Researcher: The target is a putative ester cyclase from the Rhizobium/Agrobacterium group, possibly just one domain of it. Where does the nanobody sit?

Modeller: On a surface where helices, strands and loops meet. All the structures and binding effects we discuss come from computation, not measurement.

Researcher: The target sequence is MSTTNHPVVSGISEQDLQTLIRFYNAFAGQPDVLDECVTPDWQDIPLAPGQASGREGMKPLIKGFGAVFDDLKVEVLDVIGGPGRAAVRAVITGRHVAEWFGVPATGREFSLAIHEFHTLENGMLTRTYHMEDWMGWFAQVRAQPGAQAGE

The starting nanobody is EVQLVESGGGLVQAGDSLRLSCTASGRTFFIYYMAWFRQAPGKEREFVSVINTVSGDTDYADSVRGRFSISADSAKNTVYLQMNSLKPEDTAVYYCAVDTVVSWKFPRPGRDYSHWGQGTQVTVSS

Folding the sequences together gives this model.
Amino acid sequence: MSTTNHPVVSGISEQDLQTLIRFYNAFAGQPDVLDECVTPDWQDIPLAPGQASGREGMKPLIKGFGAVFDDLKVEVLDVIGGPGRAAVRAVITGRHVAEWFGVPATGREFSLAIHEFHTLENGMLTRTYHMEDWMGWFAQVRAQPGAQAGE
Amino acid sequence: EVQLVESGGGLVQAGDSLRLSCTASGRTFFIYYMAWFRQAPGKEREFVSVINTVSGDTDYADSVRGRFSISADSAKNTVYLQMNSLKPEDTAVYYCAVDTVVSWKFPRPGRDYSHWGQGTQVTVSS
Repeated sequence: MSTTNHPVVSGISEQDLQTLIRFYNAFAGQPDVLDECVTPDWQDIPLAPGQASGREGMKPLIKGFGAVFDDLKVEVLDVIGGPGRAAVRAVITGRHVAEWFGVPATGREFSLAIHEFHTLENGMLTRTYHMEDWMGWFAQVRAQPGAQAGE
Repeated sequence: EVQLVESGGGLVQAGDSLRLSCTASGRTFFIYYMAWFRQAPGKEREFVSVINTVSGDTDYADSVRGRFSISADSAKNTVYLQMNSLKPEDTAVYYCAVDTVVSWKFPRPGRDYSHWGQGTQVTVSS
């Protein structure tokens, strides 16, 4: 497994690439960076339970990540673009330190794979379709530590 | 690959100022943090300062806070360290480092940094 990944960037303008760089930075505890990279009526598809629509609806969710996930990091792994479109593969890592999706704090480290498809207009994100490997997240945080084979 | 070149080191008197610079080249589009570390002879390499290249937010080690200032020129992919009120204890090789992973907390440990410069010597005589 490679420990150094360079995003493969093709078919994307410099302006749109900078927008994506800002977007992922926002998710590391800087929600107001969204003001510089997504439109006010940006569509986050699907919305999480309780998430209001639009740019402003995402900001409380980002702030909440800091209370639930310690040492949170976001790494972009691939960017494949075309005019007004981009596909991004990213990963979030962190440690689970408060209740999330009904699971009380476990103290476990996790790696959450993220695949996203964005639309962009005039250097701003207008829509994001996203999927995260939450099943893998549950498996990682709920694994029985030190479970032993039968003796 | 990202390449880092530091400059601006030298020999100065206690109380003097120096400005270090570090220019990143190569595949620089995914640099989120640029930082300075330093290592005195016989000591562990230690964190000095970091800047988030997107937000402009900064952080400093307690030993330099108020005396050193980090800034960036994103158009030139360059980070600066303005070192004022230098003390003999600031004598070290100063290293530039970059982190391509965006983080909730500022990356202070050296292990968070993926690319390093070769260093520039700063010597502060009493």

Numbering runs sequentially along each chain, not by an antibody scheme. Each round alters the current lead, the best nanobody so far. Is there any binding benefit from V102→L in CDR3?

Modeller: None, it's a predicted liability. V102 packs against target N25, A28 and V74, and its backbone hydrogen-bonds to V74's. With leucine there is no reliable pose, so the longer side chain may not fit.

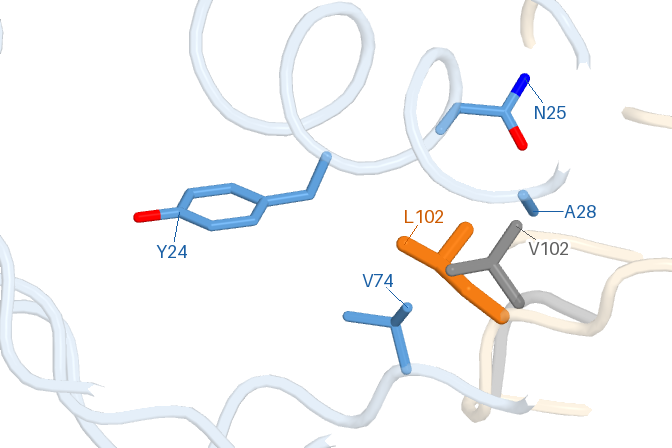
V102→L near target Y24, N25, A28 and V74, with the old side chain gray, the new one orange and the target blue. These views use one predicted model apiece and draw its polar contacts as dashes; the description keeps to bonds found in a majority of the models.

Researcher: Can the N52→I variant, in CDR2, out-bind the current lead?

Modeller: No, it's predicted to fall short. N52 hydrogen-bonds to target N25. Isoleucine's side chain can't do that, which may be why the placement becomes uncertain.

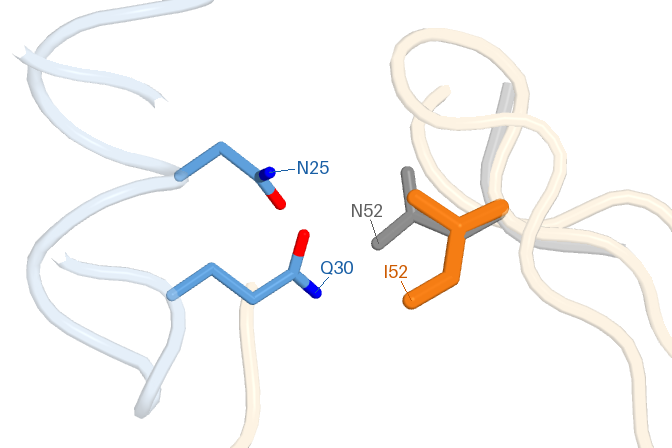
N52→I, overlaid on the earlier pose, near target N25 and Q30.

Researcher: Is F29→Y in CDR1 likely to make the binder stickier?

Modeller: Yes, likely stickier. Phenylalanine rests on target L17, and tyrosine keeps that contact while also reaching V9. The slightly longer side chain seems to cover more of this hydrophobic patch. Y29 joins the current lead.

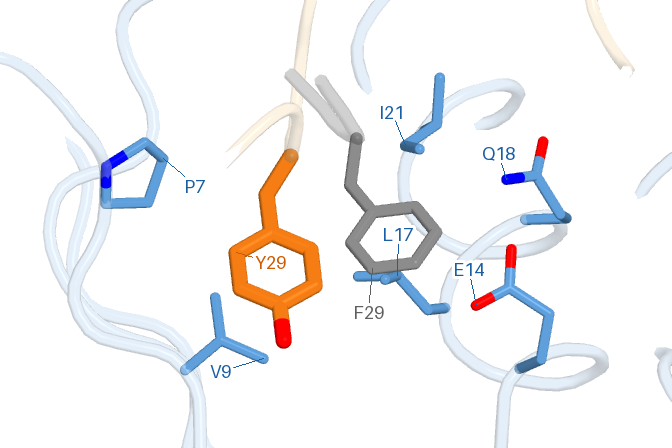
F29→Y near target V9 and L17.

Researcher: Suppose Y32→W + D112→P were present. Would this be a poorer binder?

Modeller: Yes, a far poorer one in the prediction, with no dependable pose. In CDR1, Y32 packs on target I21 and N25 and hydrogen-bonds to the I21 backbone. In CDR3, D112 forms a salt bridge with target K73. Tryptophan is bulkier and proline uncharged, so either could be responsible.

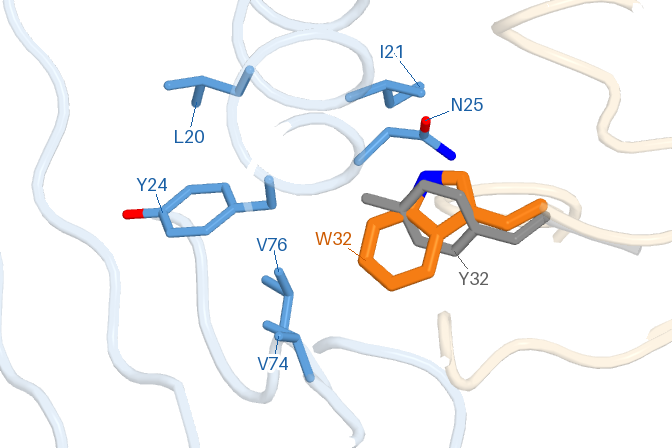
Y32→W near target I21, Y24 and N25.

Researcher: Does binding gain anything from G110→E in CDR3?

Modeller: No, it's a large predicted liability. G110 has no steady contact with the target, yet the variant can't be placed reliably. The contacts don't explain this.

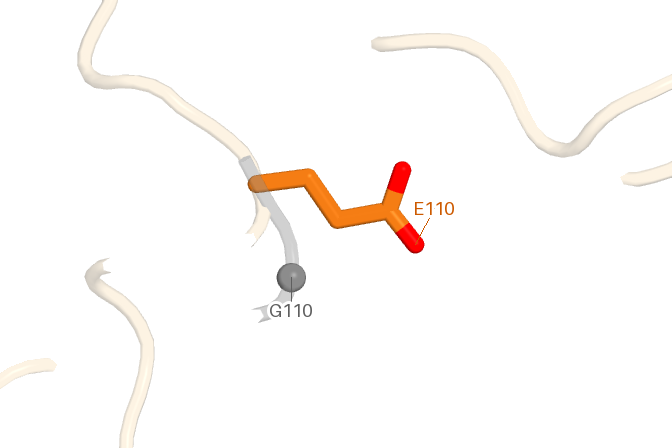
G110→E, with no target residue close enough to draw.

Researcher: Can S55→D + D99→T beat the current lead?

Modeller: Yes, it's predicted to. In CDR2, S55 only grazes target Q30, while aspartate brushes both N25 and Q30. Position 99, in CDR3, makes no lasting contact before or after. That explains little, and neither change can take the credit alone. Both carry forward.

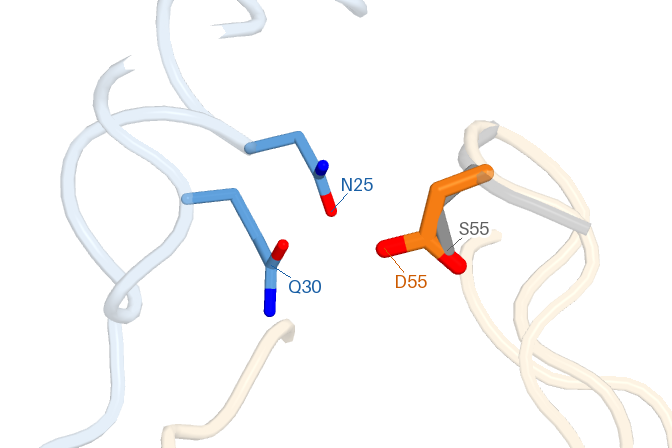
S55→D near target N25 and Q30.

Researcher: Is Y32→V likely to tighten the grip?

Modeller: No, it's likely to loosen it greatly, and no clear pose emerges. Valine lacks both the ring that lies on target I21 and N25 and the hydroxyl that reaches the backbone, so it probably leaves a gap.

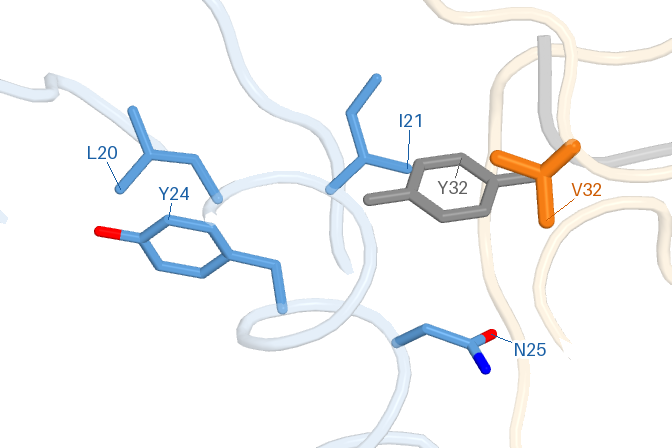
Y32→V near target I21, Y24 and N25.

Researcher: Suppose we had V102→M. Would binding suffer?

Modeller: Yes, severely, the prediction says, and the pose is unresolved. Methionine, like leucine, is hydrophobic but longer than valine. The space by target A28 and V74 seems to suit a compact side chain, and valine's branching also favors strand-like backbone pairing.

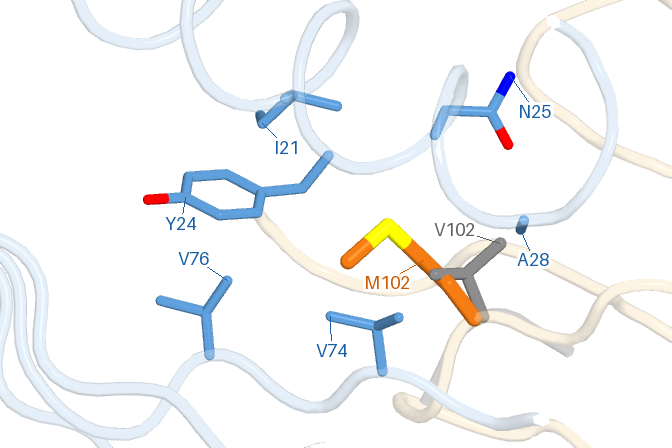
V102→M near target N25, A28 and V74.

Researcher: Any benefit from Y32→F + W104→Y?

Modeller: None, the pair is a predicted liability. F32 still packs on target I21 and N25 but loses the hydrogen bond. In CDR3, Y104 retains tryptophan's contacts with target A28, G29, G66 and L72, including the backbone pairing with L72. It gives up F65 and gains a hydrogen bond to the I62 backbone. The missing hydroxyl or the smaller ring could account for the loss.

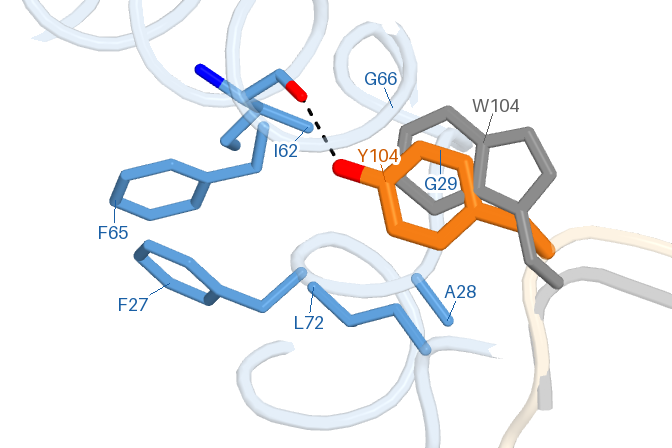
W104→Y near target A28, I62, F65, G66 and L72.

Researcher: Can T100→V, in CDR3, outdo the current lead?

Modeller: No, it's predicted to fall far short, without a trustworthy pose. T100 packs against target P7. Valine has nearly the same shape, so the hydroxyl may matter, though the contacts don't show how.

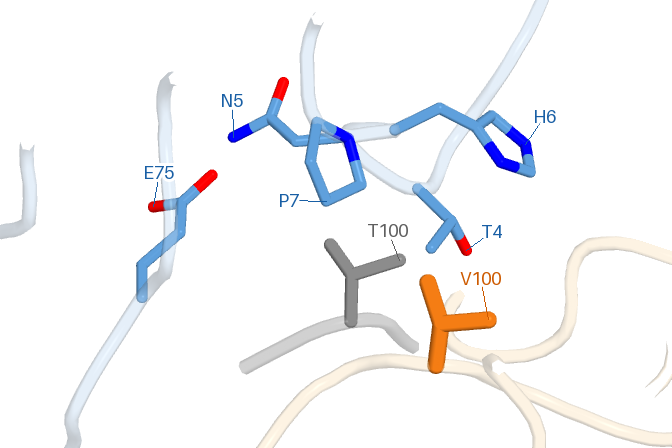
T100→V near target H6, P7 and E75.

Researcher: Is H115→K, at the end of CDR3, likely to add stickiness?

Modeller: No, it's likely much less sticky. In the current lead, H115 packs on target H6 and hydrogen-bonds to it. With lysine the placement is uncertain, perhaps because a flexible, charged chain can't stand in for the ring.

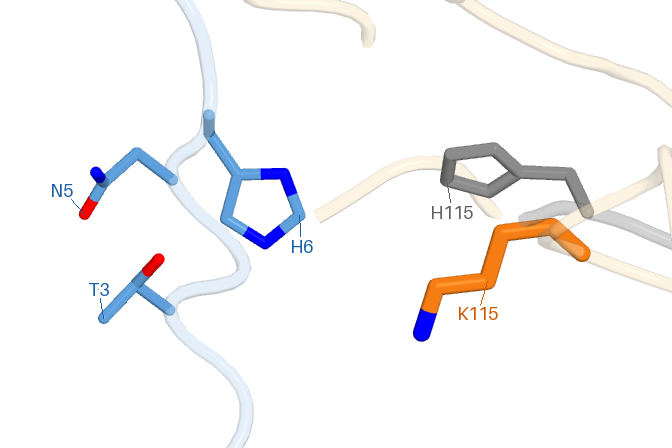
H115→K near target T3, N5 and H6.

Researcher: With T100→I, would the binder be poorer?

Modeller: Yes, it's expected to be far poorer, again with no settled pose. Isoleucine offers more hydrophobic surface to target P7, but like valine it lacks the hydroxyl. That supports a need for threonine's polarity.

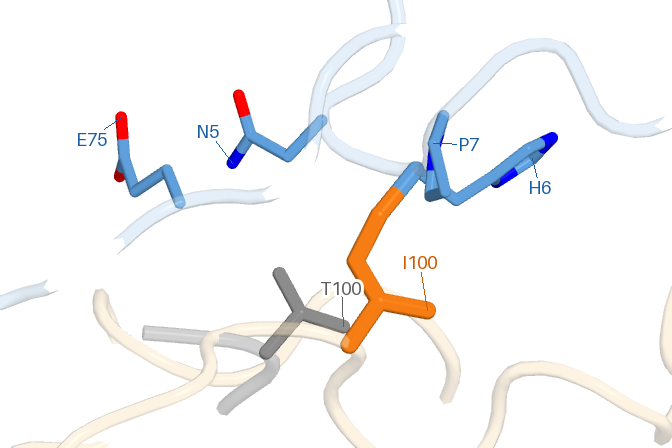
T100→I near target H6, P7 and E75.

Researcher: Does V102→D + H115→T bring any benefit?

Modeller: No, it's a large predicted liability and yields no convincing pose. Aspartate would put a charge where valine packs on target A28 and V74, and threonine removes the ring that meets target H6. Either could hurt.

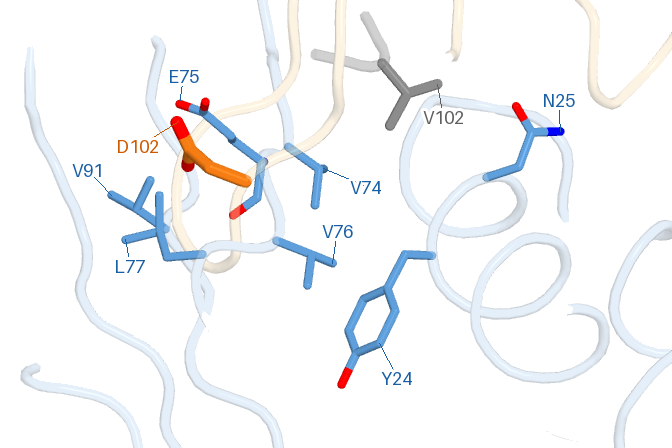
V102→D, overlaid on the earlier pose, near target Y24, N25 and V74.

Researcher: Can the S103→L variant, in CDR3, out-bind the current lead?

Modeller: No, it falls far short in the prediction. S103 lies against target K73, between the two binder residues that pair with the target's backbone. Leucine leaves the pose in doubt, possibly by crowding that close approach.

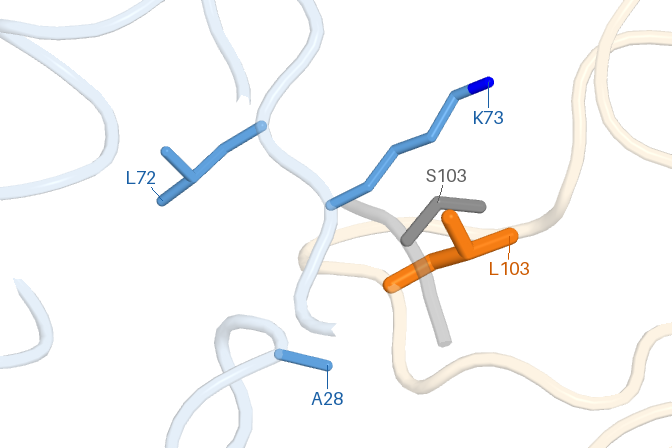
S103→L near target A28, L72 and K73.

Researcher: Is G110→E likely to make the current lead stickier, now that it carries D55 and T99?

Modeller: Yes, likely much stickier, so E110 stays. It has no steady target contact itself, but the interface shifts. Binder D55 and D57 gain hydrogen bonds to target N25 and Q30, respectively, and V102 trades target N25 for Y24. S103 stops packing on target K73, and W104 on A28.

Replacing aspartate 99 may have made room for a negative charge elsewhere in the loop, but that's a guess. The same change scored against the earlier lead the opposite way, so its effect appears to depend on the surrounding sequence.

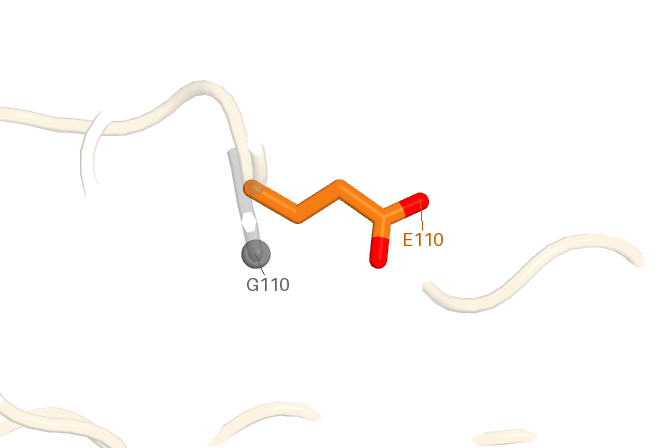
G110→E, with no target residue near enough to be shown.

Researcher: Suppose D55→Q + W104→Q were present. Would binding weaken?

Modeller: Yes, it's predicted to weaken sharply. Q55 keeps the hydrogen bond to target N25 and adds packing on Q30. Q104 still pairs with target L72 and hydrogen-bonds to the G66 backbone, but loses tryptophan's backbone bond to F27 and its packing on F27, G29, I62, K63 and G66.

Elsewhere, binder R27, N52 and V54 lose contacts with target H6, N25 and R22, respectively, while V102 regains N25. Losing the large ring is the likelier cause, though it isn't isolated here.

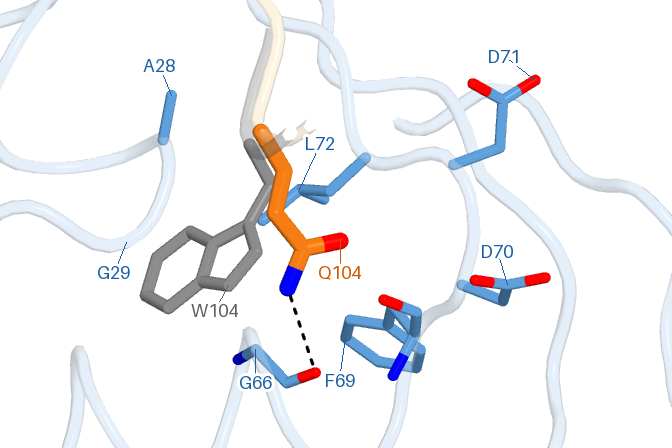
W104→Q near target G29, G66 and L72.

Researcher: Any binding benefit from K105→E in CDR3?

Modeller: None, it's a large predicted liability. K105 forms a salt bridge with target D70, whereas glutamate sits near the like-charged D71, presumably turning attraction into repulsion. The hydrogen bonds from S103 to target K73 and from W104 to target F27 also go, though V102 picks up N25.

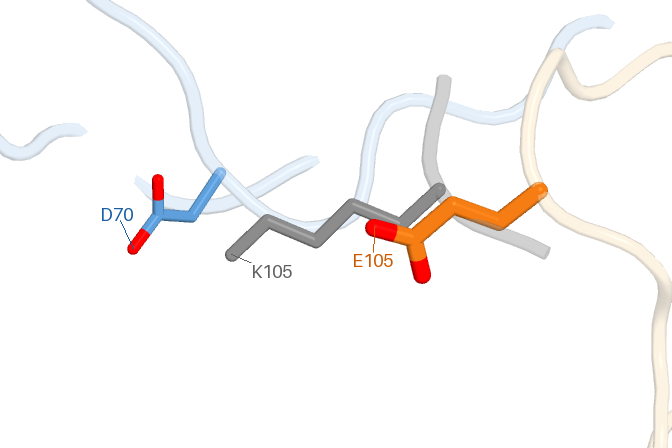
K105→E near target D70.

Researcher: Can Y32→D bind better than the current lead?

Modeller: No, it's predicted to fall far short, with no credible pose. Aspartate is probably too short to reach the target's I21 backbone, and it puts a charge beside a hydrophobic side chain where the ring used to lie.

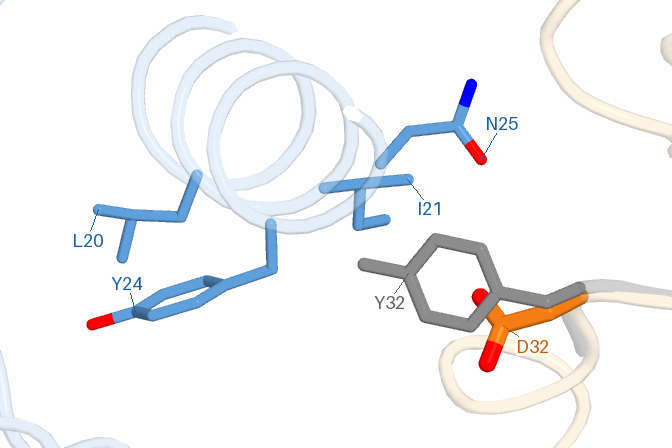
Y32→D, overlaid on the earlier pose, near target I21, Y24 and N25.

Researcher: Which design comes out best overall?

Modeller: The one with F29→Y + S55→D + D99→T + G110→E. It's predicted to bind far better than the start, and its modelled interface is confident.

Its sequence is EVQLVESGGGLVQAGDSLRLSCTASGRTYFIYYMAWFRQAPGKEREFVSVINTVDGDTDYADSVRGRFSISADSAKNTVYLQMNSLKPEDTAVYYCAVTTVVSWKFPRPERDYSHWGQGTQVTVSS

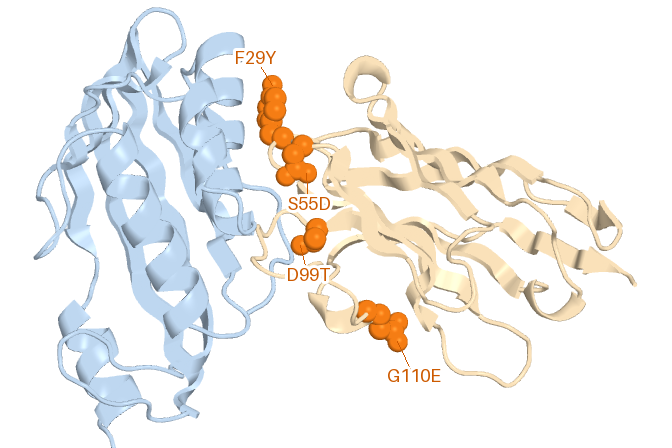
The whole final complex, with the target pale blue, the binder pale orange and the side chains that differ from the start as orange spheres.

Researcher: So what does this target want from a binder?

Modeller: The predictions favor aromatic CDR1 residues on its hydrophobic patch: Y29 on target V9 and L17, the unchanged F30 beside it, and Y32 offering both a ring and a hydroxyl to target I21. In CDR2 they favor polar side chains, with N52 and D55 bonding to target N25, and D57 to Q30.

In CDR3 they favor compact V102 and broad W104, whose backbones pair with target V74 and L72, with small, polar T100 and S103 alongside. Charges should be complementary: K105 for target D70, and D112 for target K73. Histidine is preferred at 115, and E110 is favored only in the design that already has D55 and T99.

They argue against longer side chains at 102, hydrophobic replacements at 52, 100 or 103, and a negative charge at 105. Losing the ring at 32 also fares badly, and probably at 104 as well.